# Recognition of a Mixed Helix-and-Strand Surface by an Antibody Fv

The target, UPF0102 protein CVV03_03100 from Bacillota, posed a mixed chemical problem. Its binding site brought together a helix, on which greasy side chains alternated with charged ones, a neighboring strand rich in backbone hydrogen-bonding groups, and polar loops. A binder therefore had to bury nonpolar surface without stranding the charges beside it. The structures were computed, and every effect on binding reported here likewise came from a computed interface score, not an experiment. Whether any of these designs truly binds is unknown.

Target sequence: MAISVVFNLNNRFNNRELGALGENLVISILKEKGCAILRQNFRSRYGEIDIVAKDRGSIVFIEVKTRKSTRYGTPEEAVDLRKQKQLRLMALHYLSKHFTPSAGYRFDVYSILLNKDNQPESIKVLENCF

Starting antibody Fv, heavy-chain and light-chain variable domains: VH: QVQLQQSDAELVKPGASVKISCKASGYNFTVRYIHWVKQKPEQGLEWIGYISLNDGRTKYNEKFKGKATLTADKSSSTAYMQLNSLTSEDSAVYFCKMLIPPYWGQGTTLTVSS VL: DIVMTQSQKFMSTSLGNRVSVTCKASQNIGNFLAWFQQKPGQSPKTLIYSASRRFSGVPDRFTGSGSGTDFTLTINNVQSEDLAEYFCQQQDSAPFTFGGGTKLEIK

In silico complex, binder last:
């Protein structure tokens, strides 16, 4: 019990910190590109979208996948069909709430691999990937 | 590890043009922007602009439009900055850098002297 | 353009002391600020990005804080090798402007 609880707390804390670091890196990339950041961590009863951004005329719904080192595997680049359905429902919910006239939209995935010093070792971007 | 290697120092006459290179290596990134920064002696740092090594897209500080032209060779992962119509005000150290990951090149000293 | 102001151009301190370098943005830039260290004759080195995150290899005596418009780089237990100039840069929107710099002298 005690060892399991300590392990779970440390593992949860590290994963949350990695996720936040990865999302901050993506936001920095988006700002470098000149995108507007509309929402971070948009939540509803359907789930969560990590980042909502505007890239010129399009609303971009972004999933961020962050992992450390290839020793434990690489971040999954593809988004499975269940997650795709969830993200589409979230996107519909966002668009209906915020009335975005004539805007196009797309789904992008950022896959970030961090080294032991929490610096990006690899950053892959899959634009309009579903 | 990421490395940004810049071309050697240049000594040129007023009115000439010069082309400074920055070769990027040691990364596997879809996002590949090379930024350029000017530093005159005893003065601050000025952002010149950036270029994407992927598609050649640029953004310039309006102050440097017409002075600087940014180009890239995707196959060699090399960014270039051409400075035109050189004057003594262009004498400076020029750095290339990335914001992500936040690495700097070693700098290229340009001296414009008659 | 976003103006970045480092109000102190020079600072002097003693070994082992704590020093704070400040940087003020003319508008809200969130946490999109970096700190750099530059020693004479060298290229700048990144200390801090995203206002508070240390770059690889940077000693933990360097800390960044602040958000919005007011930012601070704090150097605890100042060492002789910290003799340098310190610059901030906003990374929120182009042109990605720099502060004027703060030169740290160790007496």
């Amino acid at each position: 019990m005690a060892i399991s609880v300590v392990f779970n707390l440390n593992n949860r804390f590290n994963n949350r910190e990695l996720g936040a670091l990865g999302e901050n890196l993506v936001i920095s990339i988006l700002k470098e590109k000149g995108c507007a950041i509309l929402r971070q961590n948009f939540r509803s009863r359907y789930g969560e979208i990590d980042i909502v951004a505007k890239d010129r005329g399009s609303i971009v719904f972004i999933e961020v996948k962050t992992r450390k080192s290839t020793r434990y595997g690489t971040p999954e680049e593809a988004v499975d069909l269940r997650k795709q359905k969830q993200l589409r429902l979230m996107a519909l919910h966002y668009l209906s709430k915020h009335f975005t006239p004539s805007a196009g939209y797309r789904f992008d995935v950022y896959s970030i691999l961090l080294n032991k010093d929490n610096q990006p070792e690899s950053i892959k971007v899959l634009e309009n990937c579903f | 590890q990421v490395q940004l290697q810049q071309s050697d120092a240049e000594l040129v006459k007023p009115g000439a043009s010069v082309k400074i290179s920055c070769k990027a290596s040691g990364y596997n990134f879809t996002v590949r922007y090379i930024h350029w920064v000017k530093q005159k002696p005893e003065q601050g740092l000025e952002w010149i602009g950036y270029i994407s090594l992927n598609d050649g897209r640029t953004k310039y500080n309006e102050k440097f439009k017409g002075k600087a032209t940014l180009t890239a060779d995707k196959s060699s992962s090399t960014a270039y900055m051409q400075l035109n119509s050189l004057t003594s005000e262009d004498s400076a150290v020029y750095f290339c850098k990335m914001l992500i990951p936040p690495y700097w090149g070693q700098g290229t000293t340009l001296t414009v002297s008659s | 353009d976003i103006v970045m102001t480092q109000s102190q151009k020079f600072m002097s301190t003693s070994l082992g002391n704590r020093v704070s370098v400040t940087c003020k943005a003319s508008q809200n830039i969130g946490n999109f600020l970096a700190w750099f260290q530059q020693k004479p004759g060298q290229s700048p080195k990144t200390l801090i990005y995203s206002a508070s995150r240390r770059f690889s290899g940077v000693p933990d005596r360097f800390t960044g804080s602040g958000s919005g418009t007011d930012f601070t780089l704090t150097i605890n237990n100042v060492q002789s090798e910290d003799l340098a100039e310190y610059f901030c840069q906003q990374q929120d929107s182009a042109p990605f402007t720099f502060g004027g710099g703060t030169k740290l002298e160790i007496k």

Residues were numbered sequentially along each chain, not by an antibody numbering scheme. In the starting model, heavy-chain CDR1 ran along target strand residues Ser122 to Val125 and reached the helix at Glu32 and Lys33. Heavy-chain CDR3 lay over Ser28, Ile29 and Glu32. The light chain covered the other end of the helix, around Leu21, Ile27 and Lys31, and touched the loop at Asp117 and Gln119.

## The Light-Chain Framework Edge and the CDR2 Loops

The first mutant carried Y49F, in the light-chain framework beside CDR2. Binding with Y49F was predicted to hold, and the working design stayed as it was. Tyr49 had only grazed target residues Leu21, Asn118 and Gln119, whereas Phe49 rested against Gln119. Two heavy-chain contacts disappeared from the model: the backbone hydrogen bond between Asn28 and target Ile123, and the packing of Val31 on target Ile29. The tyrosine hydroxyl had made no steady hydrogen bond to the target, which may be why its removal cost little.

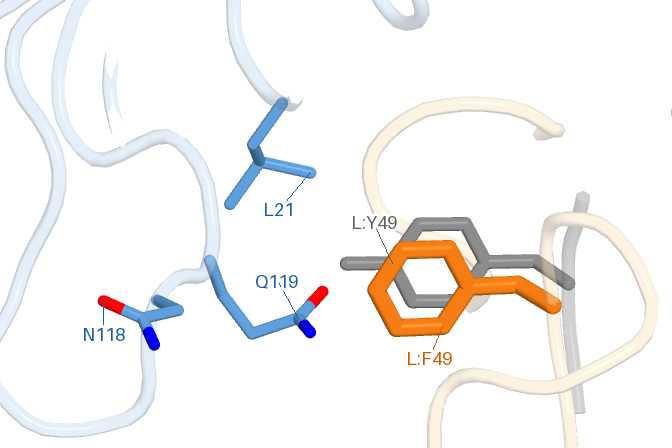
Close-up of light-chain Y49F, with the old side chain in gray, the new one in orange and target residues Leu21, Asn118 and Gln119 in blue. Each close-up shows one of several predicted models, with close polar atoms joined by dashes; a bond that most other predictions lack is treated as absent in the text.

The next mutant carried R57S in heavy-chain CDR2. It was predicted to bind about on par with the working design, which was kept. Arg57 had sat close to target Arg56, a pairing of like charges, and Ser57 made no lasting contact with the target. Elsewhere, light-chain Phe96 came to rest on target Glu32, while light-chain Ser56 lost its packing on target Asp117. Removing the like charge brought no predicted gain, so the repulsion was probably weak.

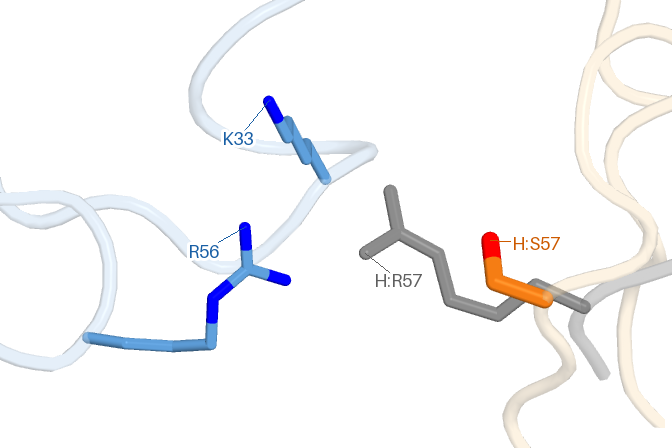
Close-up of heavy-chain R57S, with target residues Lys33 and Arg56.

In light-chain CDR2, the mutation R53M was predicted to favor binding to the target, and it was carried into the working design. Both Arg53 and Met53 packed on target Leu21, and the only contact lost was that of light-chain Ser56 with target Asp117. The gain plausibly reflected a better match of character, since methionine is uncharged and nonpolar, like the leucine it covered.

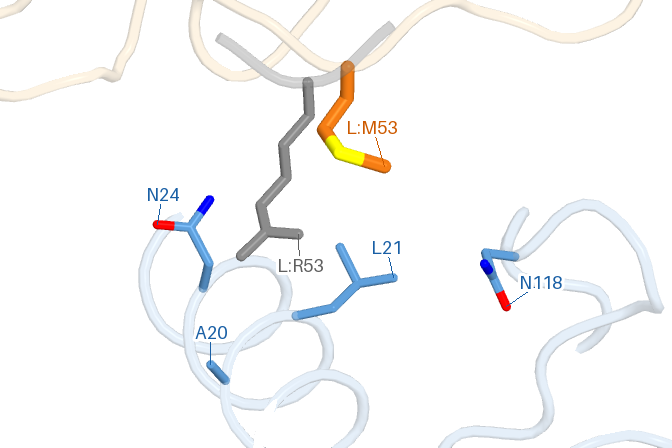
Close-up of light-chain R53M, with target residues Ala20, Leu21, Asn24 and Asn118.

## Heavy-Chain CDR1 across the Strand and Helix

With Y33N in heavy-chain CDR1, the antibody was expected to bind its target far less strongly, and the mutation was dropped. Tyr33 had packed on target Glu32 and Lys33. Asn33 formed a hydrogen bond to Glu32 and still touched it, but lost Lys33, and the neighboring Val31 let go of target Val125. The new hydrogen bond apparently did not repay the loss of a large aromatic surface.

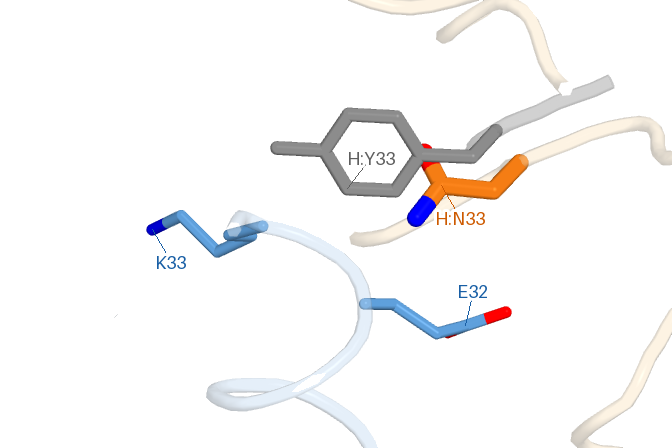
Close-up of heavy-chain Y33N, with target residues Glu32 and Lys33.

Binding with F29Y, also in heavy-chain CDR1, was predicted to hold, and phenylalanine was retained. Phe29 had packed on target Pro120 and Ile123. Tyr29 kept both contacts and added a side-chain hydrogen bond to the backbone of Pro120. That extra bond brought no predicted advantage, perhaps because the polar hydroxyl gave up contact with water to form it.

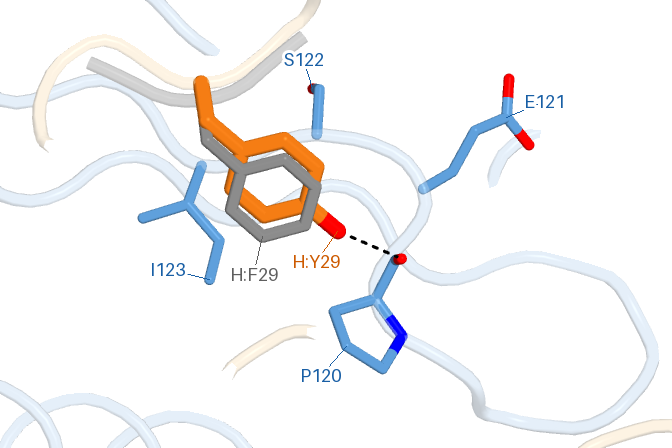
Close-up of heavy-chain F29Y, with target residues Pro120, Glu121, Ser122 and Ile123.

The mutant carrying Y33H returned to heavy-chain position 33. It was predicted to be much looser than the working design, which therefore kept Tyr33 and its packing on target Glu32 and Lys33. The model did not place His33 reliably against the target, so no replacement contacts could be read. Histidine is smaller and more polar than tyrosine, which may have made it a poor substitute.

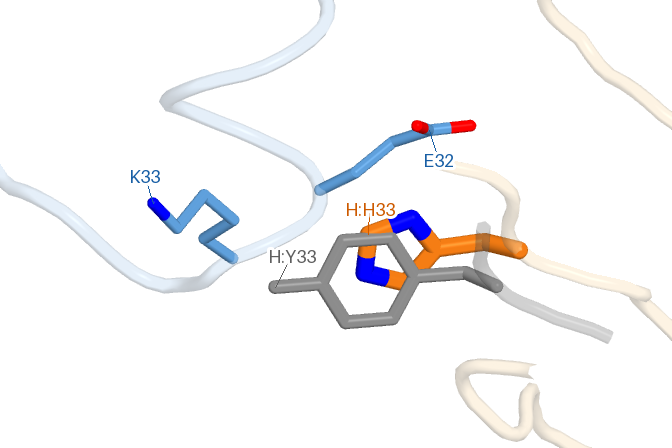
Close-up of heavy-chain Y33H, with target residues Glu32 and Lys33.

The mutation F29M in heavy-chain CDR1 was predicted to have a neutral influence on binding, and it was not adopted. Phe29 had packed on target Pro120 and Ile123, whereas Met29 kept only Ile123. A flexible nonpolar side chain seemed able to stand in for the aromatic ring here, even with less contact to the proline.

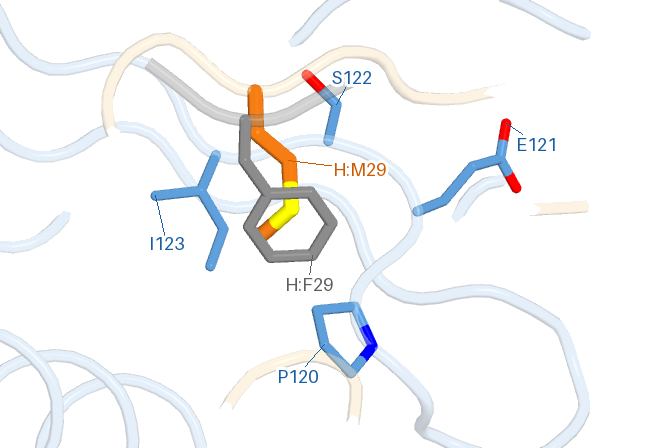
Close-up of heavy-chain F29M, with target residues Pro120, Glu121, Ser122 and Ile123.

With V31D, again in heavy-chain CDR1, the antibody was expected to bind its target more strongly, and Asp31 entered the working design. Val31 had packed on target Val125. Asp31 turned instead to target Lys33, packing on it and forming a salt bridge, while heavy-chain Tyr50 lost its packing on target Glu32. The opposite charges of aspartate and lysine offer a plain explanation for the improvement.

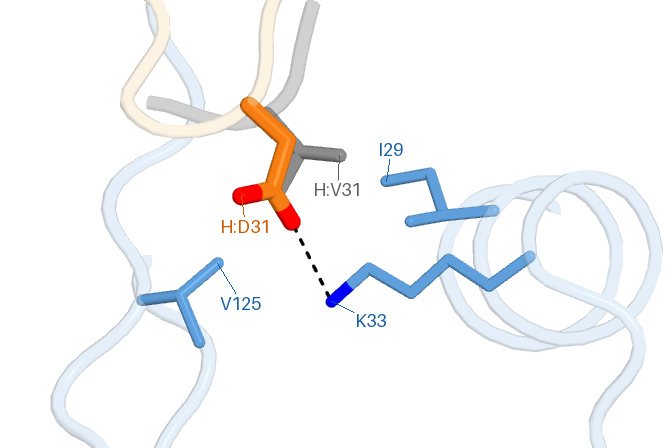
Close-up of heavy-chain V31D, with target residues Ile29, Lys33 and Val125.

Binding with H35N, at the end of heavy-chain CDR1, was predicted to worsen, and His35 was kept. His35 had both hydrogen-bonded to and packed on target Glu32, whereas Asn35 preserved only the hydrogen bond. Heavy-chain Tyr50 and light-chain Phe96 newly packed on the same glutamate, yet the prediction still fell. The smaller asparagine probably could not replace the surface that the histidine ring had supplied.

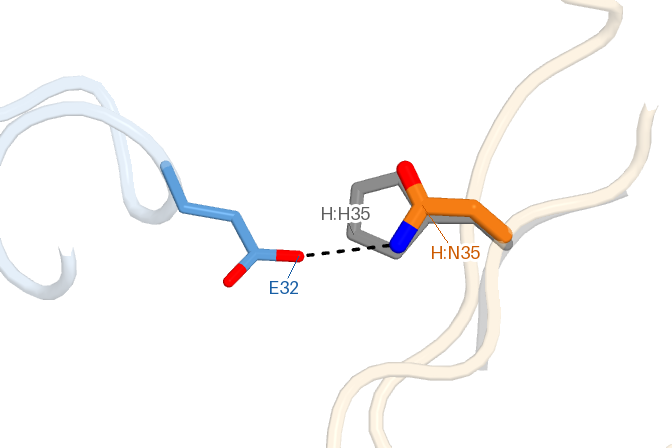
Close-up of heavy-chain H35N, with target residue Glu32.

The mutant with T30S in heavy-chain CDR1 was predicted to be on par with the working design, which was left unchanged. Thr30 had shared a backbone hydrogen bond with target Ile123, used its side chain to hydrogen-bond to the backbone of Val125, and packed on Lys124 and Val125. Ser30 kept all of these and added a side-chain hydrogen bond to the backbone of Ile123. Farther away, light-chain Phe32 gained contact with target Ile3 and Asn24, and light-chain Phe96 with Glu32, while light-chain Ser56 lost Gln119. Both residues carry a hydroxyl, which fits the similar result.

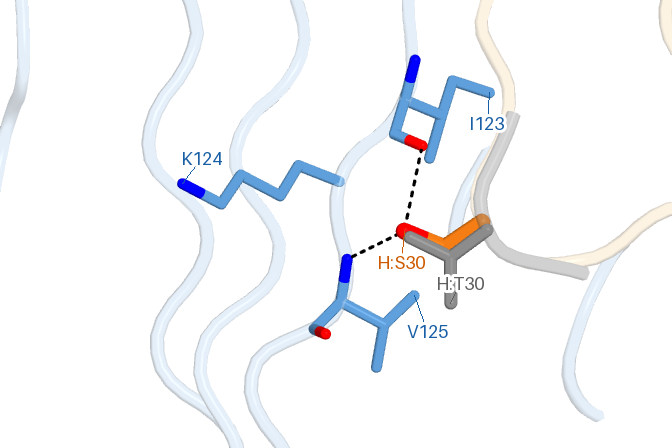
Close-up of heavy-chain T30S, with target residues Ile123, Lys124 and Val125.

At heavy-chain position 33, Y33I was predicted to have a neutral influence on binding, and tyrosine was again retained. Ile33 packed on target Glu32 and Lys33, just as Tyr33 had. Light-chain Phe96 gained contact with Glu32, while light-chain Phe55 and Ser56 both lost Gln119. A bulky nonpolar side chain, even without an aromatic ring, appeared sufficient to cover this part of the helix.

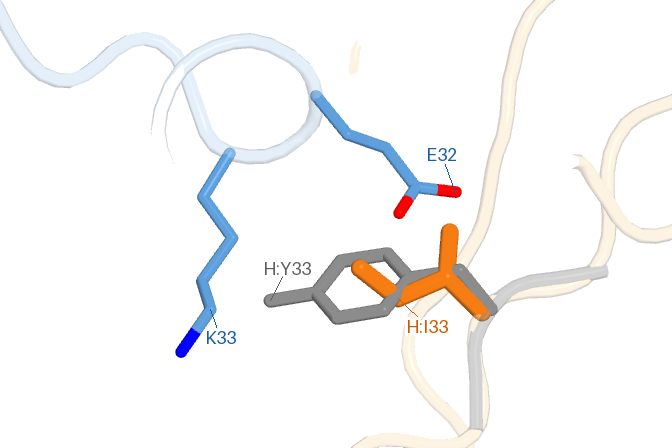
Close-up of heavy-chain Y33I, with target residues Glu32 and Lys33.

## The Light-Chain CDR2 Rim

With S56T in light-chain CDR2, the antibody was expected to bind its target just as strongly, and serine stayed in place. Ser56 had packed on target Gln119, while Thr56 made only marginal contact with it. The weakened contact carried no predicted penalty, which suggests that it contributed little.

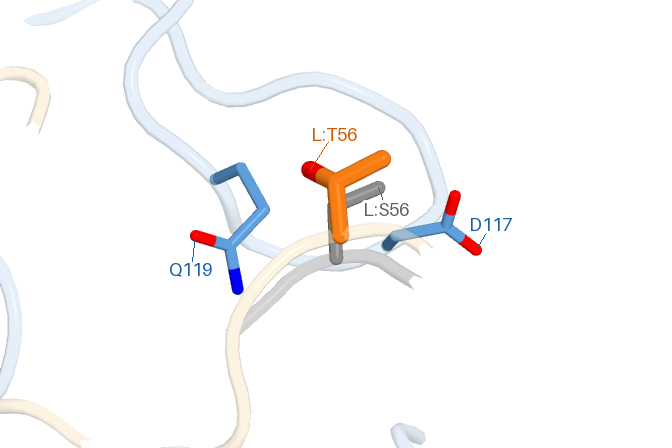
Close-up of light-chain S56T, with target residues Asp117 and Gln119.

## The CDR3 Loops and Tyr33 over the Helix

Binding with L99F, in heavy-chain CDR3, was predicted to hold, and the working design kept Leu99. Both the leucine and the phenylalanine packed on target Glu32. Next to it, heavy-chain Ile100 exchanged target Ile29 for Leu25, and light-chain Phe96 gained contact with Glu32. Both side chains at position 99 are large and nonpolar, consistent with their near equivalence.

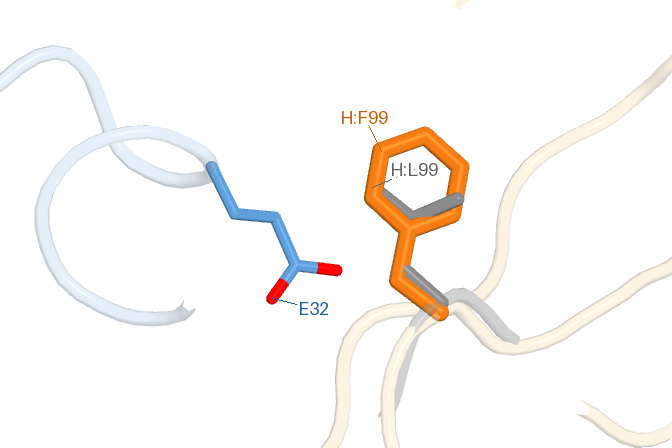
Close-up of heavy-chain L99F, with target residue Glu32.

The mutant with D92E in light-chain CDR3 was predicted to be no tighter and no looser than the working design, and it was not taken up. Asp92 had formed a salt bridge with target Lys31. Glu92 preserved that salt bridge and also packed on the lysine, while light-chain Phe96 gained contact with target Glu32. Either acid supplied the negative charge, which probably accounts for the tie.

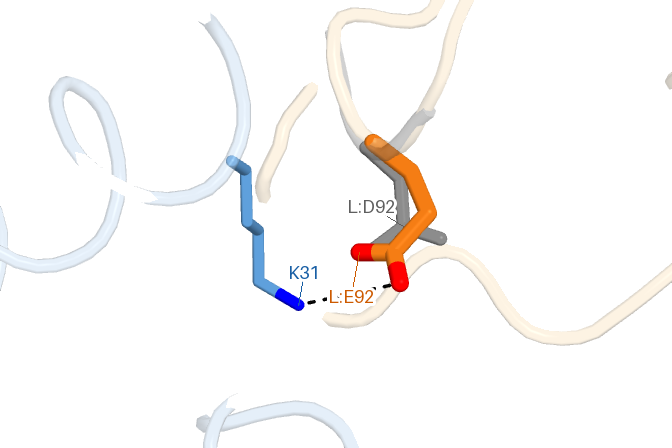
Close-up of light-chain D92E, with target residue Lys31.

The mutation Y33F, in heavy-chain CDR1, was predicted neither to favor nor to disfavor binding to the target, and Tyr33 remained. Phe33 kept the packing on target Glu32 and Lys33. Nearby, heavy-chain Asp31 gained contact with target Ile29 as heavy-chain Ile100 lost it. The tyrosine hydroxyl thus seemed dispensable, in keeping with its lack of a hydrogen bond to the target.

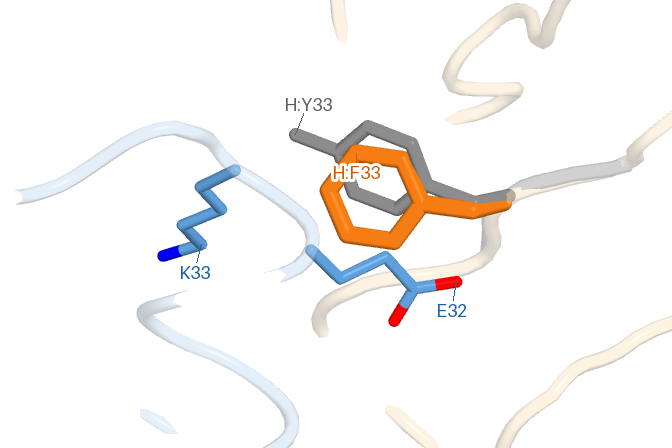
Close-up of heavy-chain Y33F, with target residues Glu32 and Lys33.

With Q91H in light-chain CDR3, the antibody was expected to bind its target more strongly, and His91 was carried into the working design. Gln91 had only grazed target Lys31, and His91 made similarly slight contact with Ser28 and Lys31. The larger changes lay elsewhere. Heavy-chain Ile100 gained Leu25, heavy-chain Pro101 gained Pro120 and light-chain Met53 gained Asn118, while heavy-chain Phe29 lost Glu121 and light-chain Ser56 lost Gln119. The direct contacts of His91 did not explain the improvement, and a link to these distant shifts remained uncertain.

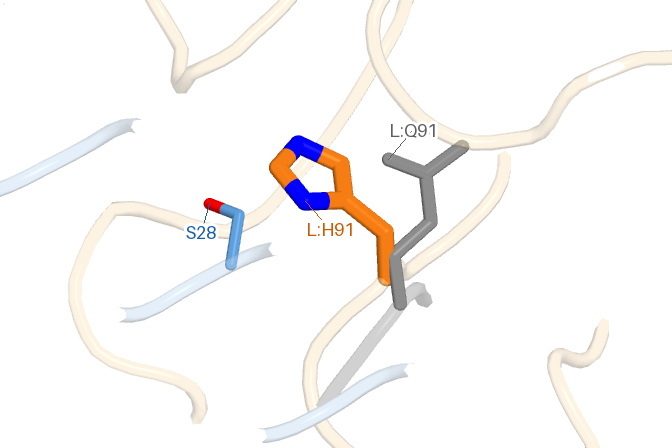
Close-up of light-chain Q91H, with target residue Ser28.

## The Assembled Interface

The best design overall combined light-chain R53M, heavy-chain V31D and light-chain Q91H, and it was predicted to bind far better than the starting antibody.

Final antibody Fv, heavy-chain and light-chain variable domains: VH: QVQLQQSDAELVKPGASVKISCKASGYNFTDRYIHWVKQKPEQGLEWIGYISLNDGRTKYNEKFKGKATLTADKSSSTAYMQLNSLTSEDSAVYFCKMLIPPYWGQGTTLTVSS VL: DIVMTQSQKFMSTSLGNRVSVTCKASQNIGNFLAWFQQKPGQSPKTLIYSASMRFSGVPDRFTGSGSGTDFTLTINNVQSEDLAEYFCQQHDSAPFTFGGGTKLEIK

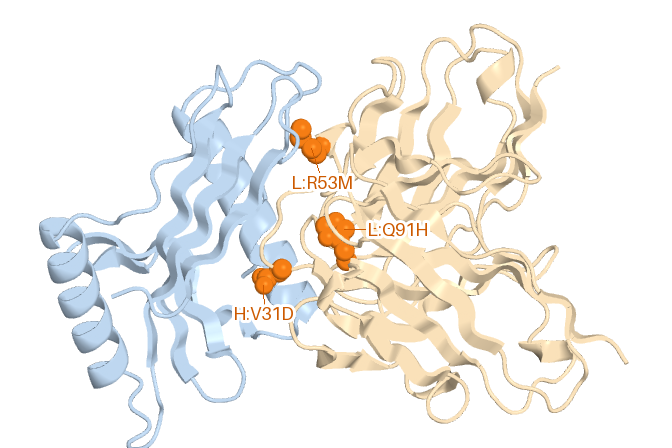
The whole final complex, with the target in pale blue, the binder in pale orange and the side chains that differ from the start as orange spheres.

## What This Target Wants from a Binder

The predictions favored a binder that covered the helix with bulk and answered its lysines with acids. Heavy-chain position 33 was the most sensitive site tested. Tyrosine, phenylalanine and isoleucine performed alike over target Glu32 and Lys33, whereas asparagine and histidine were far worse. A large, mainly nonpolar side chain was thus favored and a smaller, more polar one was best avoided, although the two groups were tested in slightly different working designs. At heavy-chain position 35, histidine was preferred to asparagine, which kept the hydrogen bond to Glu32 but lost the packing.

Charge mattered where it could be paired. Aspartate at heavy-chain position 31, facing target Lys33, was predicted to be better than valine. At light-chain position 92, aspartate and glutamate served equally well against Lys31, but no variant removed the acid, so its importance was not tested. Over target Leu21, methionine at light-chain position 53 was favored over arginine, which argues against placing a positive charge there. Histidine at light-chain position 91 was also favored over glutamine, for reasons the contacts left open.

Other positions were more forgiving of the changes tried. Heavy-chain position 29 accepted phenylalanine, tyrosine or methionine against Ile123, position 30 accepted threonine or serine along the strand, and position 99 accepted leucine or phenylalanine over Glu32. The single substitutions at heavy-chain position 57 and light-chain positions 49 and 56 also made little predicted difference. An added hydrogen bond was no guarantee of a gain: at heavy-chain position 33, one came with a severe predicted loss when the bulk of the side chain was given up.